A binder for this site has to cover exposed hydrocarbon while accommodating the polar and charged groups around it. The target is an HPt domain-containing protein from Pseudomonadota, and its mostly helical surface sets leucine and valine side chains among asparagines, arginines, a serine and a histidine. Burying the first group is generally favorable, whereas taking water from the second carries a cost unless the binder supplies new partners.

Target sequence: MSESSINRKRSDFCNLEYLLVNLGRNQAAAERLIHLFLEGAPTLCARLETAAAQGDLPALKDALHDIRSSCVLFSGHRCLDQARKIEELVREQLLEASSGKAAPNWPSMSAPLILCIQCMATELADFLSDREG

Starting nanobody: QVQLQESGGGLVQAGGSLRLSCAAAGRTDDVLAMGWFRQAPGKEREFVGTMLRSTGFTYYADSVKGRFIISRDNAKNTVYLQMNSLKPEDTAVYYCAAGRRISRNDESYAYWGQGTQVTVSS

The two are predicted to dock like this:
Amino acid sequence: MSESSINRKRSDFCNLEYLLVNLGRNQAAAERLIHLFLEGAPTLCARLETAAAQGDLPALKDALHDIRSSCVLFSGHRCLDQARKIEELVREQLLEASSGKAAPNWPSMSAPLILCIQCMATELADFLSDREG
Amino acid sequence: QVQLQESGGGLVQAGGSLRLSCAAAGRTDDVLAMGWFRQAPGKEREFVGTMLRSTGFTYYADSVKGRFIISRDNAKNTVYLQMNSLKPEDTAVYYCAAGRRISRNDESYAYWGQGTQVTVSS
Repeated sequence: MSESSINRKRSDFCNLEYLLVNLGRNQAAAERLIHLFLEGAPTLCARLETAAAQGDLPALKDALHDIRSSCVLFSGHRCLDQARKIEELVREQLLEASSGKAAPNWPSMSAPLILCIQCMATELADFLSDREG
Repeated sequence: QVQLQESGGGLVQAGGSLRLSCAAAGRTDDVLAMGWFRQAPGKEREFVGTMLRSTGFTYYADSVKGRFIISRDNAKNTVYLQMNSLKPEDTAVYYCAAGRRISRNDESYAYWGQGTQVTVSS
């Protein structure tokens, strides 16, 4: 695989080589997935932001699950690691809410992840511009 | 830690239709994709189609595109394979598979059903 040797700087937040291999290098299918993500990402980020502002742990868990699915799809390891960190804290809060530990500041923790998802979206949008053909 | 239970196989005449079901149970949080494969006697297992659970996105092998439809019922953790315009060449054991990534490659799926026989007679 040589995805990193072509344009390393444009793959800081995603990597499309595994997606392409998994789809039998079907360019149109990969582009459909990218379009679907780009269309849904603002709503997904809004879901995370709202859940964080409300301290709504089930909603946080659901939004983070969907964010993780997108990160795995596009091999977005930076964003995946951030999502997993928040998921672990949500899990801990759900299991031992009365252990005397103060709840995390969910908005402060979620804001970097939202920025990370936006960076991933930018790289994917750039990919579509370069690959129109 | 994920169990897949398939149903709906059987005998059908060419040109007919059949719907397979695959219910997932157990620890399904990391099941992000569910797919269908088939294996005819004396042949290698081949990809039929797959679905990304979060969005419902589907991707099919060329040999079944336009005839087979994957759908889902998230409340039941179930994926379906609607098979239309069946041909004798569709005769095979059909397997449901589940994994962490959408893929046509069977190695990407960690969990497998027992298989269900579909026989298409002329």

All structures and outcomes here are model predictions, not experimental measurements. Numbering runs sequentially along each chain and follows no antibody scheme.

At the start, the binder's CDR1 loop lies against target H65, R68, S69 and V72. CDR2 reaches the target stretch from L23 to L36 as well as S69, and CDR3 meets target N22 and V72. Each mutant is built from and compared with the baseline, meaning the best design so far.

## Mutant 1: Y59M

Binder Y59, in CDR2, rests against target L23, N26 and A29 and hydrogen bonds to the L23 backbone. Y59M replaces its phenol ring with a flexible thioether chain. Once this mutation is made, the binder is predicted to hold the target far more loosely.

The mutant cannot be placed reliably on the target, so its contacts are unknown. Methionine lacks both the flat ring and the hydroxyl, and this comparison cannot separate the two losses. Y59 stays.

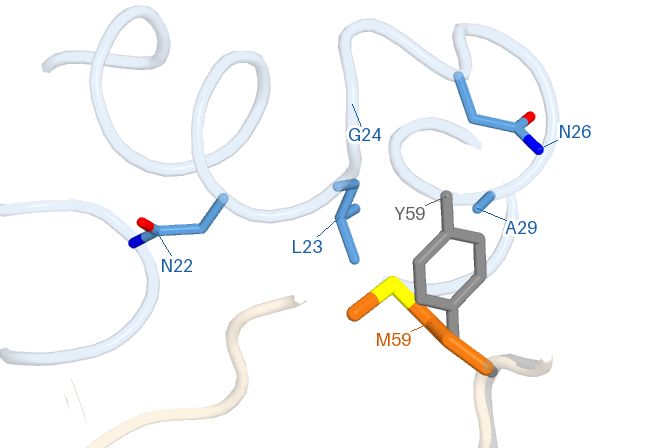
Y59M laid onto the earlier design's pose, with the old side chain in gray, the new one in orange, and target N22, L23, G24, N26 and A29 in blue. These views use one predicted model apiece and draw its polar contacts as dashes; the text counts only contacts that most of the models share.

## Mutant 2: Y59I/R104K

The same binder tyrosine becomes isoleucine, while CDR3 residue R104, whose backbone hydrogen bonds to that of target N22, becomes lysine. With Y59I/R104K in place, predicted binding falls.

Again there is no trustworthy model of the complex. Lysine keeps the positive charge and the backbone groups, which makes loss of the ring the likelier cause, though the pair does not isolate it. Neither mutation is kept.

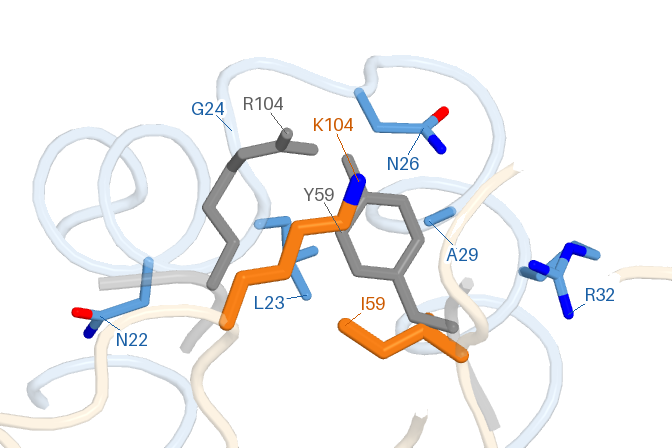
Y59I/R104K with target N22, L23, G24, N26, A29 and R32.

## Mutant 3: I102L

Binder I102, in CDR3, only grazes target L19, N22 and L73. Leucine has the same atoms but branches one carbon farther from the backbone. The predicted verdict on I102L is improved binding.

L102 settles against target L33 and L73. Since size and hydrophobicity hardly change, the gain probably comes from a shape that better suits this nonpolar patch. I102L enters the baseline.

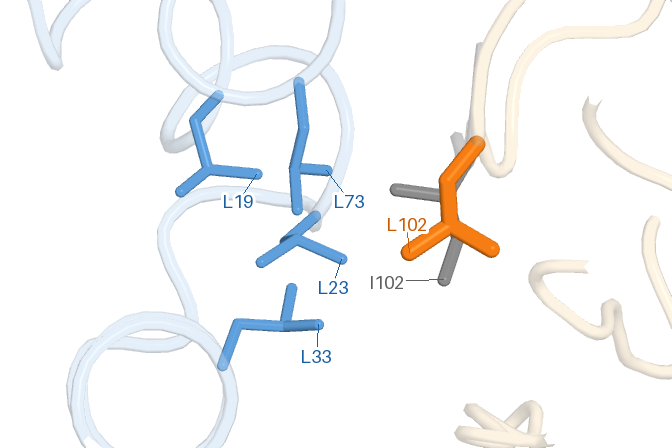
I102L with target L19, L23, L33 and L73.

## Mutant 4: L102P

L102P replaces the binder leucine that touches target L33 and L73 with proline, whose compact ring restricts the backbone. Relative to the baseline, L102P keeps computed affinity about level.

P102 retains only the L73 contact. Elsewhere, binder F57 meets target L23, the backbone of binder T58 hydrogen bonds to target R32, and binder R101 bonds to the backbone of target V72. These additions may offset the lost packing. With no clear gain, L102 remains.

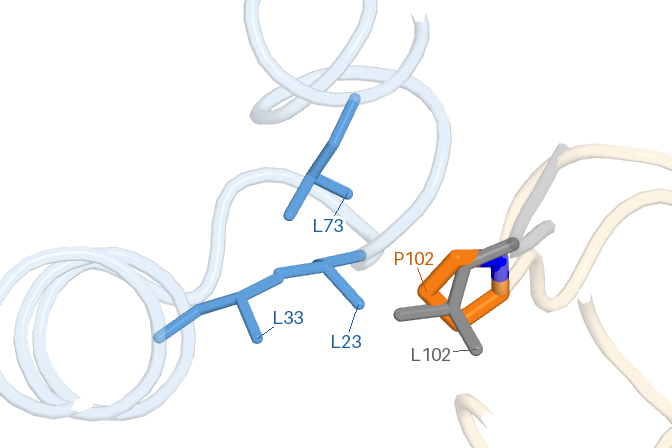
L102P with target L23, L33 and L73.

## Mutant 5: L32F

In the baseline, binder L32 of CDR1 lies against target H65, S69 and V72. L32F puts a larger, aromatic side chain there. Carrying L32F, the binder is predicted to bind the target far more readily.

F32 keeps those neighbors and adds target R68. A broad, rigid face plausibly covers this stretch of helix more fully, and aromatic rings often pack well against histidine and arginine. Binder R101 also gains a hydrogen bond to the backbone of target V72, while binder R100 comes near the like charge of target R68. L32F is carried forward.

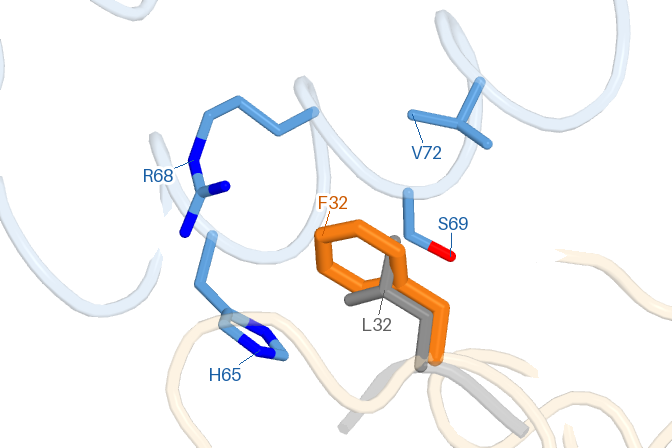
L32F with target H65, R68, S69 and V72.

## Mutant 6: A110G

Binder A110, in CDR3, has no lasting contact with the target, and A110G removes its methyl group. Once the mutation is made, the binder is expected to bind about as before.

G110 makes no lasting contact either, which fits the neutral result. Binder R27 now approaches target R91, a pairing of like charges with no evident net cost. The baseline keeps A110.

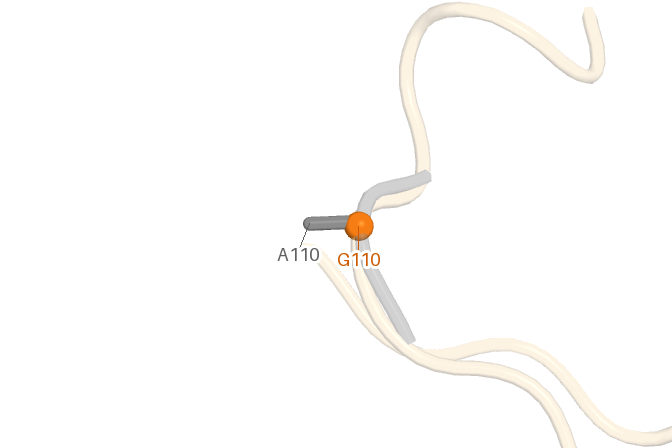
A110G, with no target residue near enough to be drawn.

## Mutant 7: F32G

F32G deletes the binder side chain that spans target H65, R68, S69 and V72. With F32G in place, modelled binding falls steeply.

G32 merely brushes S69. Binder L102 also loses its packing against target L33 and L73, which suggests that the CDR1 ring helps seat CDR3. Binder R100 no longer sits near target R68, but any relief of repulsion appears too small to compensate. F32 stays.

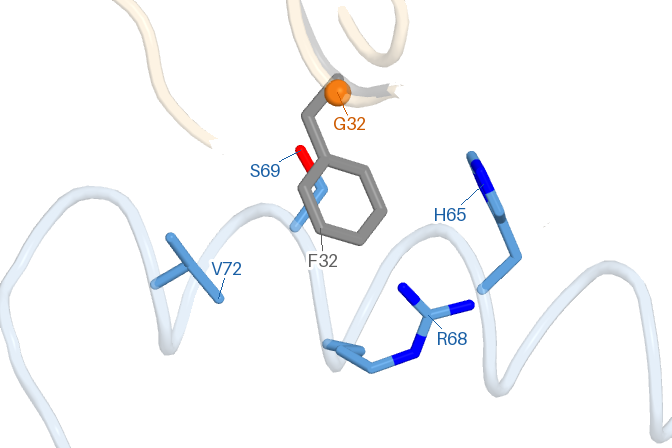
F32G with target H65, R68, S69 and V72.

## Mutant 8: R53L/R101D

Two binder arginines change together. R53, in CDR2, has no persistent target partner, whereas R101, in CDR3, leans on target V72 and hydrogen bonds to its backbone. The computed verdict on R53L/R101D is improved binding.

L53 still has no persistent partner. D101 turns to target Y18, packing against it and forming a hydrogen bond, and binder R100 is no longer close to target R68. The new bond may help, as may reducing the binder's positive charge opposite an arginine-rich site. Neither mutation is tested alone, so the credit belongs to the pair, and both join the baseline.

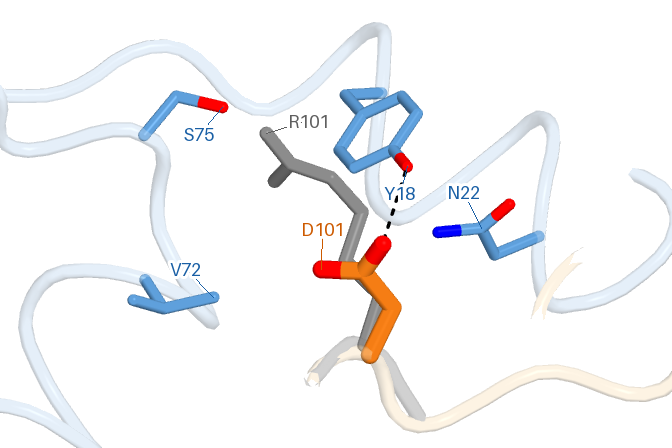
R101D with target Y18, N22, V72 and S75.

## Mutant 9: F32Q

F32Q exchanges the binder ring lying over target H65, R68, S69 and V72 for a flexible chain ending in an amide. Against the baseline, F32Q greatly lowers predicted affinity.

Q32 touches only S69, to which it hydrogen bonds. Binder R100 loses contact with target V72, and binder L102 with target L33. An amide gives up bonds to water on entering an interface, so its new bond probably earns too little to replace the ring's packing. The mutation is dropped.

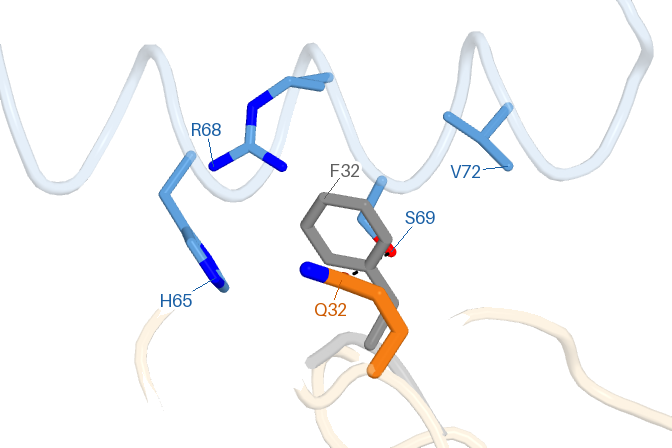
F32Q with target H65, R68, S69 and V72.

## Mutant 10: F32T

Threonine, which is short, beta-branched and hydroxyl-bearing, now replaces the same binder ring on the target helix from H65 to V72. Bearing F32T, the binder is expected to bind far less readily.

T32 reaches only target S69. The hydrogen bond from binder S54 to S69 disappears, as do the contacts of binder R100 with target V72 and binder L102 with target L33, although binder R104 gains one with target G24. Glycine, glutamine and threonine all cover less of the helix and all disturb L102, so broad nonpolar coverage seems to be what position 32 needs. F32 is retained.

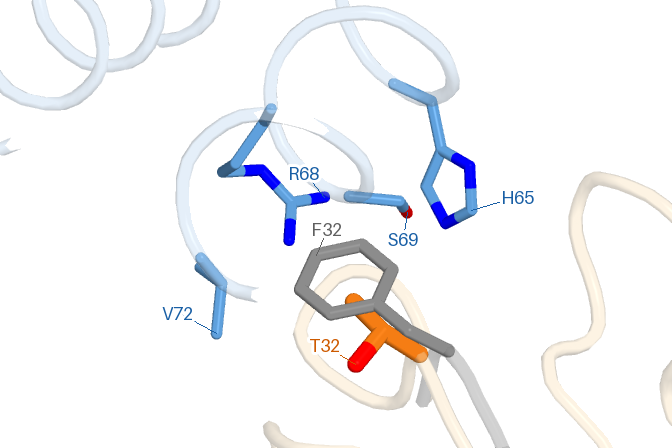
F32T with target H65, R68, S69 and V72.

## Mutant 11: D30N

Binder D30, in CDR1, forms a salt bridge with target R68. D30N preserves its shape but removes the charge. Once asparagine is installed, predicted binding is much as before.

N30 hydrogen bonds to the same arginine. A neutral partner may suffice because the extra attraction of a salt bridge is partly spent on removing water from the charges. The baseline keeps D30.

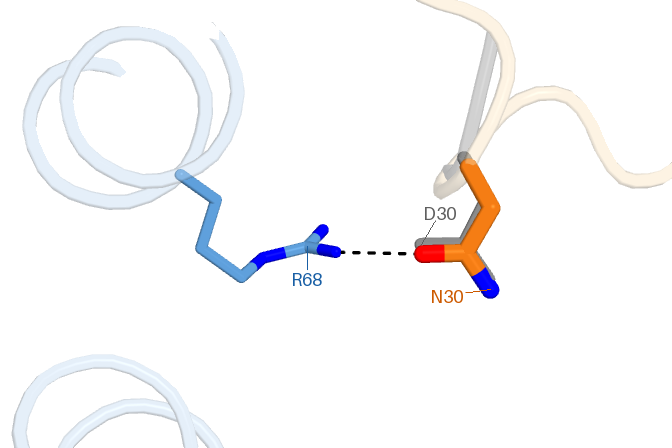
D30N with target R68.

## Mutant 12: Y59F/S103T

Binder Y59 loses its hydroxyl, and binder S103, in CDR3, gains a methyl group. In the baseline, Y59 contacts target L23, N26 and A29, with hydrogen bonds to N26 and the L23 backbone, while S103 touches target N22. With Y59F/S103T in place, computed binding stays roughly level.

F59 keeps the packing without the hydrogen bonds, and T103 bonds to both the backbone and side chain of target N22. Binder F57 picks up target A29, while binder R104 lets go of target L23. Set beside the methionine and isoleucine mutants, this suggests that the ring at 59 matters more than its hydroxyl, although T103 could be masking a loss. Neither mutation is carried forward.

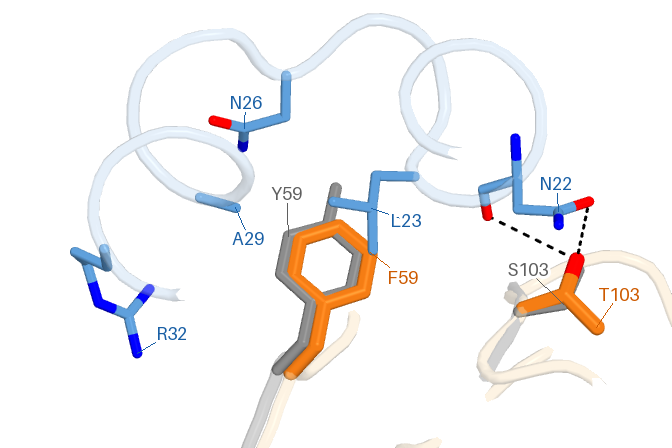
Y59F/S103T with target N22, L23, N26, A29 and R32.

## Mutant 13: S108G

Binder S108, in CDR3, makes only glancing contact with target N22, and S108G removes its side chain. Compared with the baseline, S108G leaves predicted affinity about where it is.

G108 has no sustained contact with the target, so the serine's light touch probably contributes little. S108 stays.

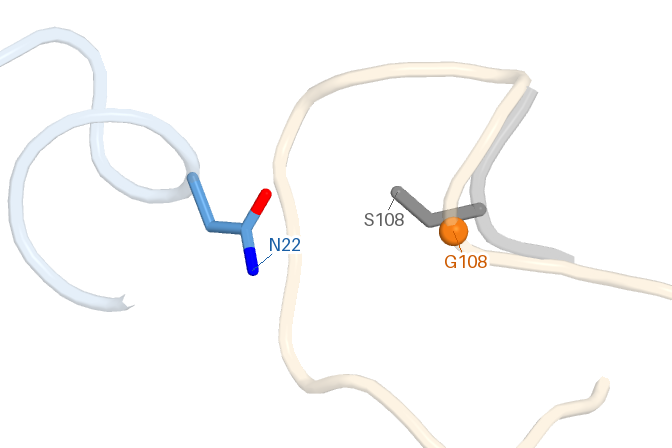
S108G with target N22.

## Mutant 14: F57I

Binder F57, in CDR2, lies across target R32, L33 and L36. Isoleucine is also hydrophobic, but smaller and branched. The predicted verdict on F57I is greatly reduced binding.

I57 still touches both target leucines but loses R32. Hydrophobicity alone appears insufficient, and the ring's reach and flat face may be needed to span the arginine and the leucines together. F57 is kept.

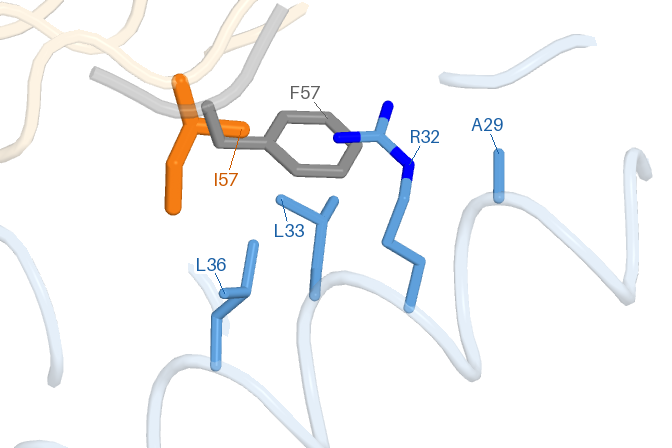
F57I with target A29, R32, L33 and L36.

## Mutant 15: F57R

F57R places a long, positively charged side chain where the binder ring meets target R32, L33 and L36. With this mutation, the binder is predicted to engage the target far less readily.

No dependable pose emerges, so contacts cannot explain the result. Losing the ring may be enough, as F57I suggests, and a cation beside an arginine and two leucines could add a further penalty. The baseline is unchanged.

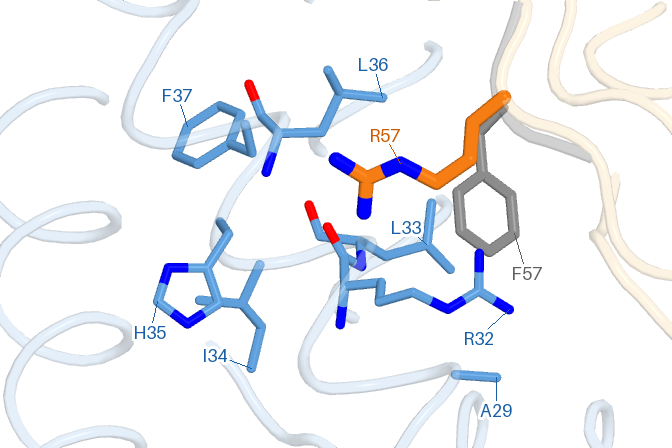
F57R laid onto the earlier design's pose, with target residues including A29, R32, L33, L36 and F37.

## The resulting design and what the target favors

The best design is L32F/R53L/R101D/I102L. It is predicted to bind far better than the starting nanobody, and its interface is modelled with confidence.

Final sequence: QVQLQESGGGLVQAGGSLRLSCAAAGRTDDVFAMGWFRQAPGKEREFVGTMLLSTGFTYYADSVKGRFIISRDNAKNTVYLQMNSLKPEDTAVYYCAAGRDLSRNDESYAYWGQGTQVTVSS

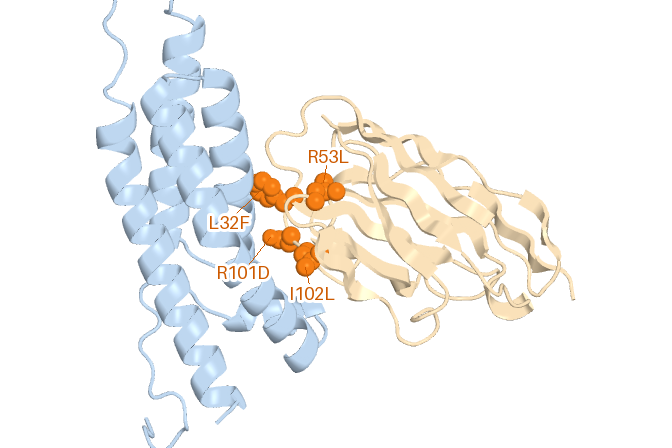
The whole final complex, with the target in pale blue, the binder in pale orange, and side chains that differ from the start as orange spheres.

The predictions favor an interface built on three binder aromatic rings. F32 covers target H65, R68, S69 and V72, F57 spans target R32, L33 and L36, and Y59 lies against target L23, N26 and A29. Phenylalanine also serves at 59, at least alongside S103T. At binder position 102, facing target L33 and L73, they favor leucine over isoleucine, with proline doing about as well as leucine.

Around these anchors, the predictions favor binder L53 and D101 as a pair over the two arginines, with D101 hydrogen bonding to target Y18. Target R68 accepts either aspartate or asparagine at binder position 30, and glycine at binder position 108 or 110 makes little difference. What they disfavor is giving up a ring: none of the nonaromatic side chains tried at binder positions 32, 57 and 59 matches it in predicted binding, even when the substitute stays hydrophobic or adds a hydrogen bond.